# Antibody Fv design against a Roseateles single-stranded DNA-binding protein

Target sequence: MDLTKRTVEVVGIKLAPWEMDGKKGVTSELYRKVALDDRRNDGENRVIKGHCTAAIKVDEKLLRRIVHLPVPFWCELTEEEMSNGKTVQQVVVDLRPVDLAKPSKGNAAAAAA

Starting Fv: VH: QVQLVQSGGGVVQPGRSLKLSCLASGYGFSRFAINWVKQRPGRGLEWIGRIIFDYGLLHYNQDFKDRFTISRDKSKNTLYLQMNSLRPEDTAVYYCARLDIFELDDWGQGTLVTVSS VL: DIQMTQSPSTLSASVGDRVTITCKASENIYDYLSWYQQKPGKAPKLLIYGASSLETGVPSRFSGSGSGTDFTLTISSLQPDDFATYYCGQFDYDLITFGQGTKVEVK

Structure prediction before any mutation:
């Protein structure tokens, strides 16, 4: 199938069971940092800058791989495009934290600055 | 680097309770999961469970969930392992250890618990 | 639950030998595998993380390889300080499990 990879900055994680009207489920999402769309700025009456977050649904078992990590962190998502013949959606089938340097080892460099 | 200093062990009779302590310090320790690991004499390592200090988020090995409770005291930077209804097979060294990404990179010195009549 | 099987359980070797220890997972754990060294009366010490990345301060004679289900720890030239028990450990999803250990002892 159609597999794509992208790296996102994970700034939040929500794994929360719920029950409503006899139904049970689990909210299982990560929140990535996303730039605000600033293409219509004119520097006068329209000023848009910075970021917000976007939620990505992730299977509970897969999300549990990263719930222990302190946010923020960079994460490579592997996504598969799936369809019921009418709509198309991206499904996260794998995720992998990206660590170019271990956070605990890097604290000494920050102190020296 | 996280430093973990353990205390609270000793000799106890079967059926009694004991509470182990793990004092944590160092950069960012409270944002990471701290784990409890059991090692019986001459045996391998067995994971008990973990807690993320800041959030109080707990996760247990099912084999320990009924008798062992993990907690923390934020004002003392200390994690605890409460062990109830102790049995002779609970005789072991107990470690606390930090989970970095997917590995236990900083370990406490271990605490010996002896359950004996 | 993922089971980790180490082999051998005990290994007799001499200083200078090339030592190889294997660890097999019961299902795919990608490269989320760590190796630990433990000497008597001491806490375990992390050697290798991410299957092949060497922890800071660990001698370069240690190396790790593998992915998926089959992993190897290699000591290229055994030193007197390397007589110890070695454990593999895995993290996948939210559980941690260890191999039963491999004791490396003097021949």
């Amino acid at each position: 199938m159609d597999l794509t990879k992208r790296t996102v900055e994970v700034v939040g994680i929500k794994l929360a069971p719920w029950e409503m009207d006899g139904k049970k489920g689990v909210t299982s999402e990560l929140y990535r940092k996303v730039a605000l769309d600033d293409r219509r700025n004119d520097g006068e009456n329209r000023v848009i800058k910075g970021h917000c977050t976007a939620a990505i649904k992730v299977d509970e078992k897969l999300l549990r791989r990263i719930v222990h990590l302190p946010v923020p962190f960079w994460c490579e998502l592997t996504e598969e495009e799936m369809s019921n013949g009418k709509t198309v959606q991206q499904v996260v089938v794998d995720l992998r934290p990206v660590d170019l340097a271990k956070p605990s080892k890097g604290n000494a460099a920050a102190a020296a600055a | 680097q996280v430093q973990l200093v353990q205390s609270g062990g000793g000799v106890v009779q079967p059926g009694r309770s004991l509470k182990l302590s793990c004092l944590a310090s160092g950069y960012g320790f409270s944002r990471f999961a701290i784990n409890w690991v059991k090692q019986r004499p001459g045996r391998g390592l067995e994971w008990i469970g973990r807690i993320i200090f800041d959030y109080g988020l707990l996760h247990y090995n099912q084999d320990f969930k009924d008798r062992f409770t993990i907690s923390r005291d934020k004002s003392k930077n200390t994690l605890y392992l409460q062990m109830n209804s102790l049995r002779p097979e609970d005789t072991a060294v107990y470690y606390c250890a930090r989970l970095d990404i997917f590995e236990l990179d900083d370990w406490g010195q271990g605490t010996l618990v002896t359950v004996s009549s | 639950d993922i089971q980790m099987t180490q082999s051998p359980s005990t290994l007799s070797a001499s200083v200078g030998d090339r030592v190889t220890i294997t660890c097999k997972a019961s299902e795919n754990i990608y490269d989320y595998l760590s190796w630990y060294q433990q000497k008597p009366g001491k806490a375990p010490k992390l050697l290798i993380y991410g299957a092949s990345s060497l922890e800071t301060g660990v001698p370069s004679r240690f190396s790790g390889s593998g992915s998926g289900t089959d992993f190897t720890l290699t000591i290229s030239s055994l030193q007197p300080d390397d007589f110890a028990t070695y454990y593999c450990g895995q993290f996948d999803y939210d559980l941690i499990t260890f191999g039963q250990g491999t004791k490396v002892e003097v021949k």

The site on the target, a single-stranded DNA-binding protein from Roseateles, takes in a helix bearing Lys61, Arg64 and Arg65, the loop from Val67 to Pro72, strand residues Phe73, Asp94, Arg96 and Pro97, and a further loop running to Lys105. The starting Fv has no reliable pose on the target.

All structures and binding outcomes here are computed predictions, not measurements. Binder residues are labelled VH or VL, and unlabelled residues are the target's. Numbering is sequential along each chain.

## Trial 1: VH H59G

VH His59 in CDR-H2, which has no assignable contacts, becomes glycine. Predicted affinity falls, and the starting design remains the running best. The pose is still uncertain, so contacts offer no explanation.

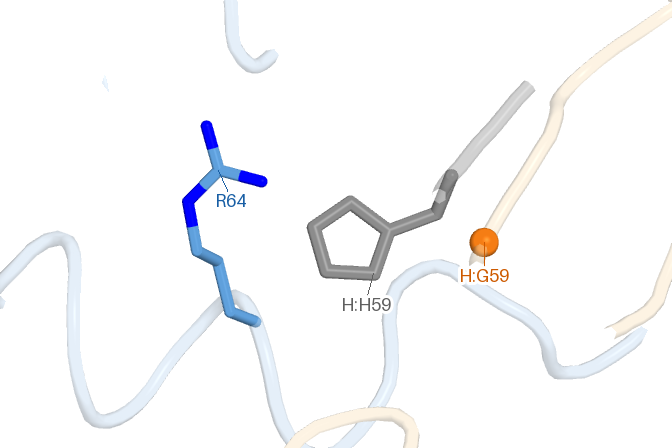
VH H59G with target Arg64, showing the old side chain in gray, the new one in orange and target residues in blue. Here and below, any dashes link polar atoms that lie close in one sampled model; the text counts only contacts that most of the models share.

## Trial 2: VH D100R

Arginine replaces VH Asp100 in CDR-H3, also without known contacts. The variant is a better predicted binder and becomes the running best. A pose emerges, but VH Arg100 only grazes Leu69 and Leu100, too little to explain why the charge reversal helps.

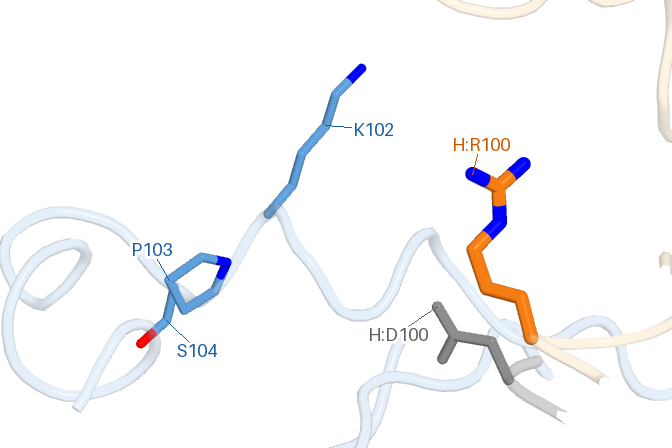
VH D100R with target Lys102, Pro103 and Ser104.

## Trial 3: VH I101G / VL F91G

Two CDR3 residues become glycine. VH Ile101 lies against Leu69 and Pro97 and hydrogen-bonds to His68 through its backbone, while VL Phe91 contacts Arg65 and His68. Predicted affinity falls, and the pair is dropped. The pose becomes unreliable again, probably because hydrophobic packing is lost, though neither change is isolated.

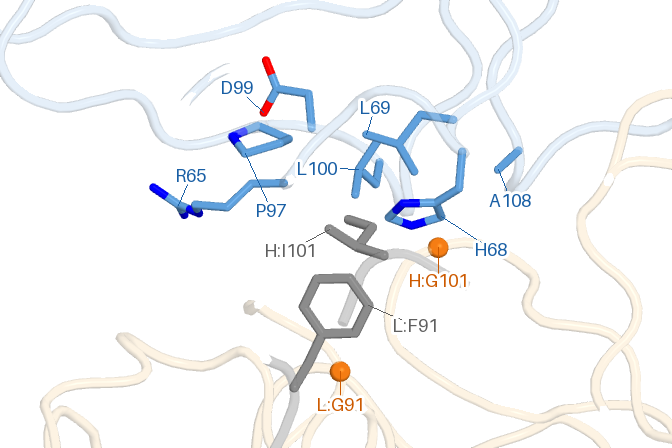
VH I101G / VL F91G with target Arg65, His68, Leu69 and Pro97.

## Trial 4: VL D92Y

VL Asp92 in CDR-L3, which has no consistent partner, becomes tyrosine. Predicted affinity rises, and the change is kept. VL Tyr92 rests against Arg65 and forms a backbone hydrogen bond to it. An aromatic ring suits arginine's long side chain, and this seems to outweigh two losses: VH Phe102's contact with Arg65 and VL Asp94's salt bridge to Arg64.

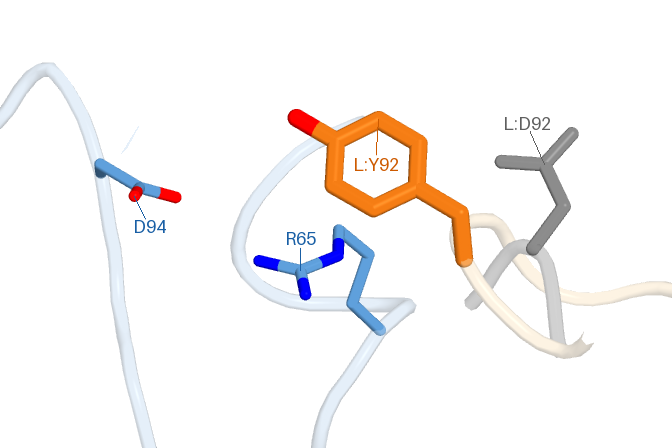
VL D92Y with target Arg65 and Asp94, the old binder laid onto the new pose.

## Trial 5: VH I101F / VL F91H

Phenylalanine replaces VH Ile101, which still touches Leu69 and Pro97 and bonds to His68. Histidine replaces VL Phe91, which sits against His68. The result is a far poorer predicted binder and is discarded. No dependable pose remains, so the loss cannot be traced to either ring.

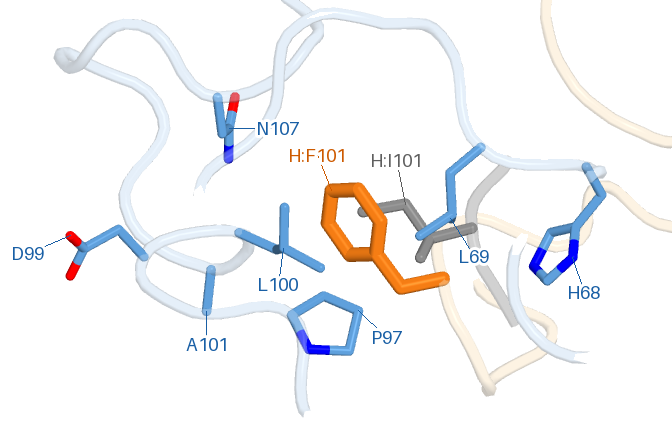
VH I101F with target His68, Leu69, Pro97 and Asp99.

## Trial 6: VL Y30E / VL D94E

Both positions become glutamate. VL Tyr30 in CDR-L1 has no lasting contact, and VL Asp94 in CDR-L3 only brushes Arg64. Predicted affinity rises, giving a new running best.

VL Glu30 forms a salt bridge with Arg96, despite lying near the like-charged target Asp94. VL Glu94, one carbon longer than aspartate, bridges to Arg64, and VL Tyr49 gains contact with Lys102. Charge pairing probably drives the gain, but each change's share is unknown.

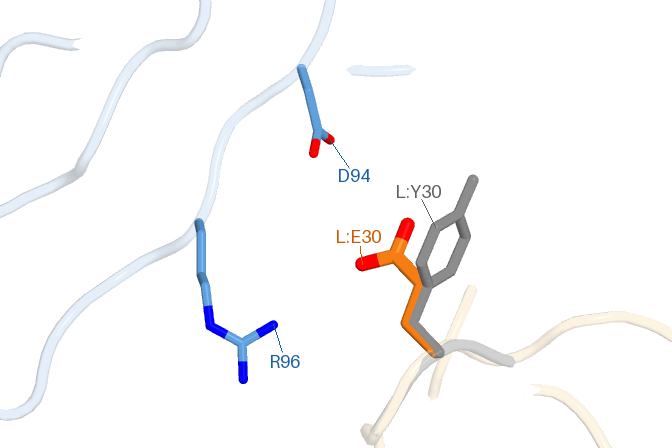
VL Y30E with target Asp94 and Arg96, the old binder laid onto the new pose.

## Trial 7: VH F32Y / VH I101D

VH Phe32 in CDR-H1, resting on Pro70, becomes tyrosine. VH Ile101, now against Leu69 and Asp99 and still bonded to His68, becomes aspartate. This pair makes a better predicted binder and is carried forward.

The pose shifts. VH Tyr32 stays on Pro70, VH Asp101 keeps the backbone bond and touches Leu100, and VH Phe102 gains Leu69. Aspartate is no obvious match for leucine, so the benefit may come from the repositioning.

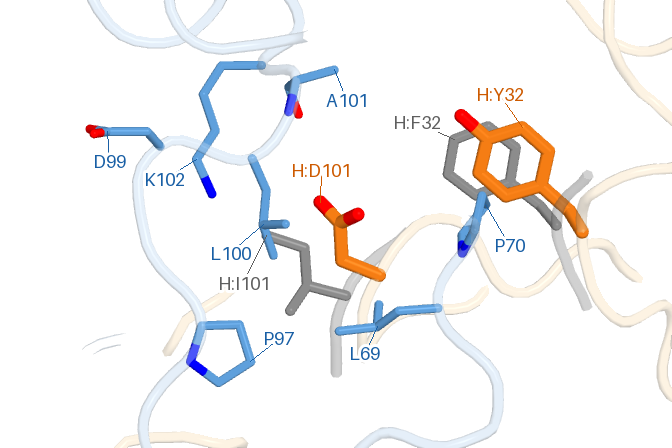
VH F32Y / VH I101D with target Leu69, Pro70, Asp99 and Leu100.

## Trial 8: VL E94G

VL Glu94, which lies along Arg64 and forms a salt bridge with it, becomes glycine. Predicted affinity falls, so glutamate stays.

VL Gly94 only skims Arg64 and Arg65. VL Tyr32 loses its hydrogen bond to Arg96, and VL Tyr93 trades Arg65 for Leu62. New contacts to Arg65 from VH Phe102 and VL Tyr92 apparently cannot compensate, suggesting that the glutamate helps anchor VL on the helix.

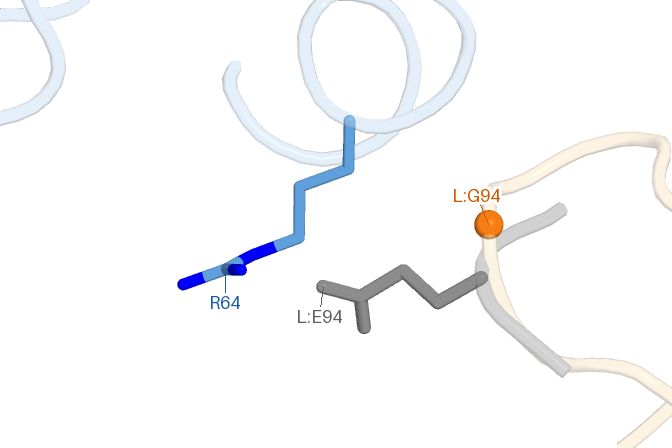
VL E94G with target Arg64.

## Trial 9: VH R100N / VL F91G

VH Arg100, now without a regular partner, becomes asparagine, and VL Phe91, against His68, becomes glycine. The variant is a poorer predicted binder and is set aside.

VH Asn100 touches Lys105 and VL Glu55 forms a salt bridge with that lysine, but VL Tyr49 leaves Lys102 and VL Gly91 holds no contact. Losing the ring on His68 is a plausible cause, though it is not tested separately here.

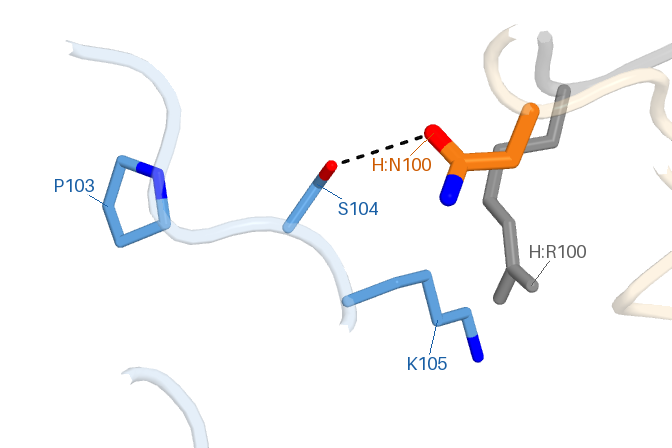
VH R100N with target Pro103, Ser104 and Lys105.

## Trial 10: VH L57H / VH D101W

Histidine replaces VH Leu57 in CDR-H2, which grazes Val67. Tryptophan replaces VH Asp101, which touches Leu100 and bonds to His68. Predicted affinity rises, and both changes enter the running best.

VH His57 has no stable contact. VH Trp101 retains the backbone bond and spreads across Leu69, Pro97, Val98 and Asp99. A broad indole on this largely nonpolar patch is the likelier source of the gain, although it is not isolated. Size alone is no rule, given the phenylalanine pair in trial 5.

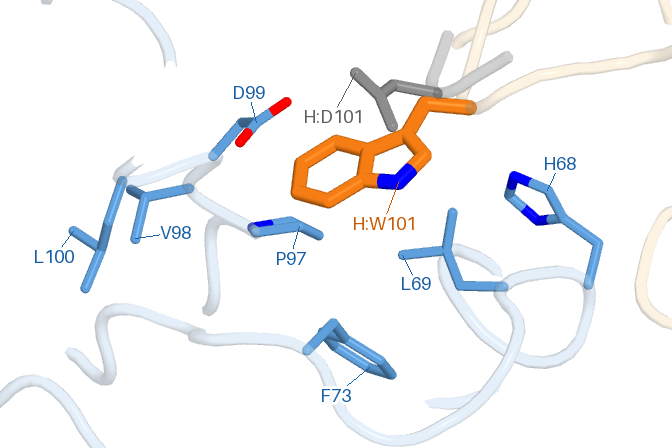
VH D101W with target His68, Leu69, Pro97, Val98 and Asp99.

## Trial 11: VL F91V

VL Phe91, still against His68, becomes valine. The design is a poorer predicted binder, and phenylalanine is retained. VL Val91 makes no consistent contact and is probably too short to reach the histidine. This single change supports a role for the lost ring in trials 3 and 9.

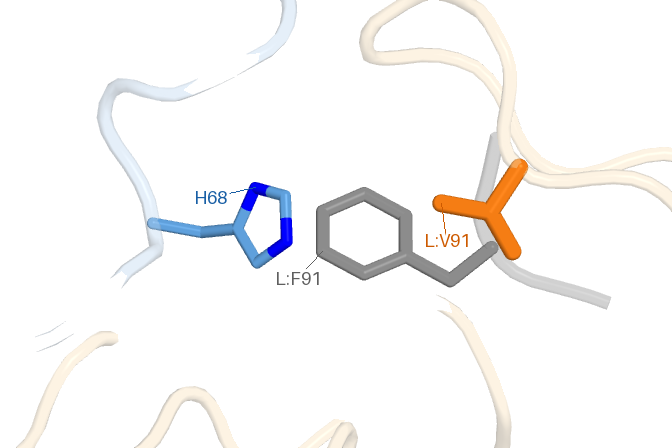
VL F91V with target His68.

## Trial 12: VH Y32W / VH F102I

VH Tyr32, on Pro70, becomes tryptophan. VH Phe102 in CDR-H3, which contacts His68, Leu69 and Pro97, becomes isoleucine. Predicted affinity falls sharply, and neither change is kept.

VH Trp32 still meets Pro70, but VH Ile102 loses its hold and the pose moves. VH Trp101 comes off Leu69, Val98 and Asp99, while VH Arg100 gains Leu100 and Ala101 and VL Tyr32 gains Arg65. The disrupted CDR-H3 packing points to VH F102I, without clearing VH Y32W.

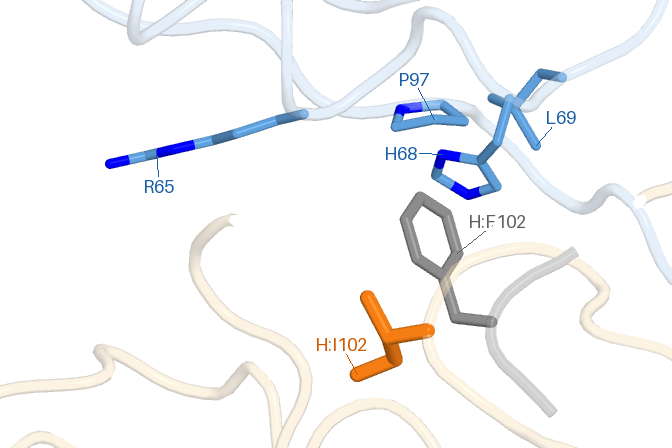
VH F102I with target Arg65, His68, Leu69 and Pro97.

## Trial 13: VH R31Q / VH I52T

Glutamine replaces VH Arg31 in CDR-H1, which touches Pro70 and hydrogen-bonds to the Val71 backbone. Threonine replaces VH Ile52 in CDR-H2, which contacts His68. Predicted affinity is essentially unchanged, and the running best stands.

VH Gln31 keeps Pro70 without the hydrogen bond, and VH Thr52 loses His68. Either those contacts matter little, or new ones offset them: VH His57 now meets Val67, and VL Tyr32 meets Arg65.

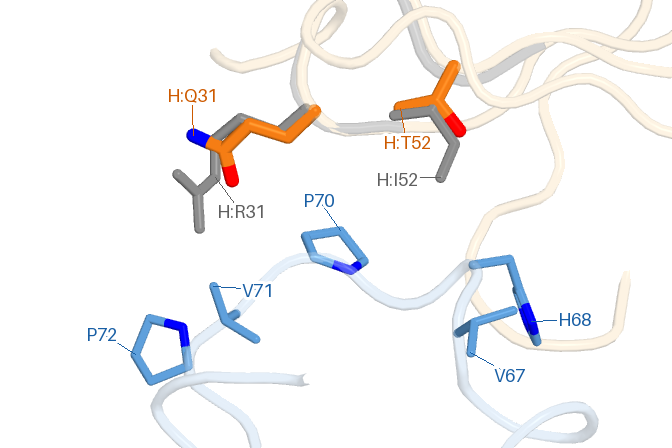
VH R31Q / VH I52T with target Val67, His68, Pro70 and Val71.

## Trial 14: VH F102T

VH Phe102, against His68, Leu69 and Pro97, becomes threonine. This yields a much poorer predicted binder and is rejected.

VH Thr102 has no steady partner, and the pose shifts. VL Glu30 gains a salt bridge to Arg65, but VH Trp101 loses Val98, VL Tyr32 its bond to Arg96, and VL Glu94 its packing on Arg64. The phenyl ring appears to position both chains, which fits trial 12.

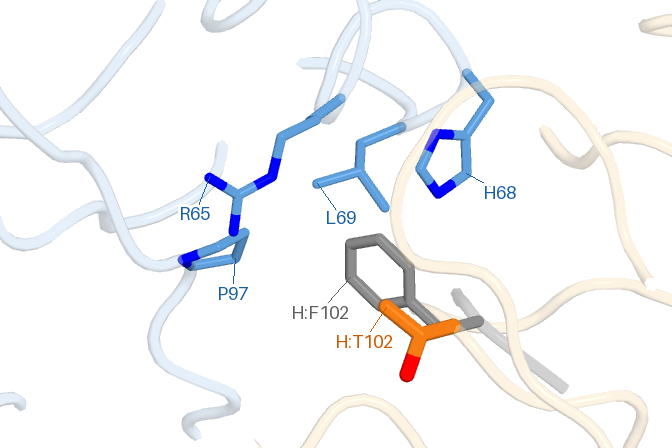
VH F102T with target Arg65, His68, Leu69 and Pro97.

## Trial 15: VH R31F / VL F91V

VH Arg31, touching Pro70 and bonded to Val71, becomes phenylalanine, while VL Phe91, on His68, becomes valine. Predicted affinity falls, leaving the running best in place.

VH Phe31 keeps only Pro70, VL Val91 misses His68, and VL Tyr32 loses its bond to Arg96. Since VL F91V is unfavorable alone, this says little about VH position 31.

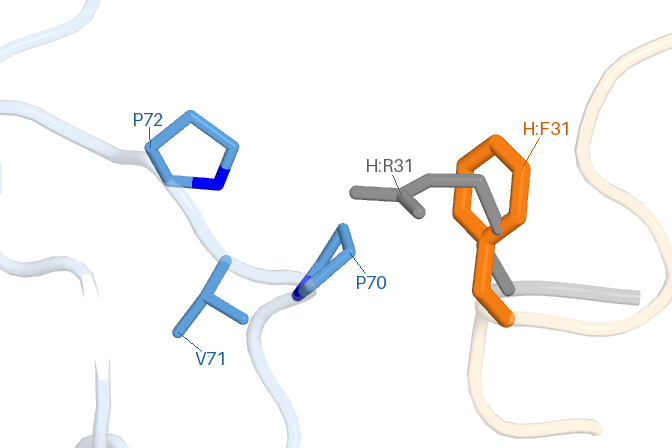
VH R31F with target Pro70, Val71 and Pro72.

## The overall best design

The trial 10 design is the overall best, a far better predicted binder than the start, with a confidently modelled interface. It carries VH F32Y/L57H/D100R/I101W and VL Y30E/D92Y/D94E.

Final Fv: VH: QVQLVQSGGGVVQPGRSLKLSCLASGYGFSRYAINWVKQRPGRGLEWIGRIIFDYGHLHYNQDFKDRFTISRDKSKNTLYLQMNSLRPEDTAVYYCARLRWFELDDWGQGTLVTVSS VL: DIQMTQSPSTLSASVGDRVTITCKASENIEDYLSWYQQKPGKAPKLLIYGASSLETGVPSRFSGSGSGTDFTLTISSLQPDDFATYYCGQFYYELITFGQGTKVEVK

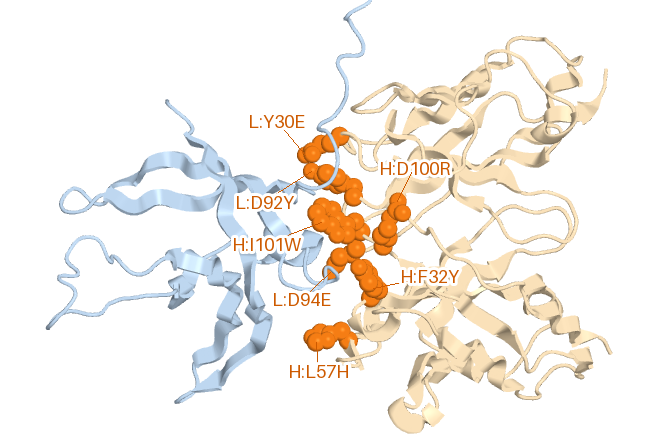
The final complex, with the target in pale blue, the binder in pale orange and side chains that differ from the start as orange spheres.

## What the target wants from a binder

The predictions favor aromatic rings around His68, Leu69 and Pro97. Single changes support VH Phe102 most strongly, followed by VL Phe91. VH Trp101 extends this packing, and its backbone bond to His68 is shared by isoleucine and aspartate at that position.

Around this core, they favor VL residues that complement the target's basic side chains: VL Tyr92 on Arg65, VL Glu94 on Arg64 and, with less direct evidence, VL Glu30 on Arg96. In the final model, VL Asp31 also pairs with Arg96 and Lys105, and VH Tyr32 covers Pro70. Arginine is preferred to aspartate at VH position 100 for reasons that remain unclear, since it ends up near the like-charged Lys102.

VH positions 31 and 52 appear more tolerant. The changes to avoid are smaller, nonaromatic side chains at VH 102 or VL 91, and glycine at VL 94.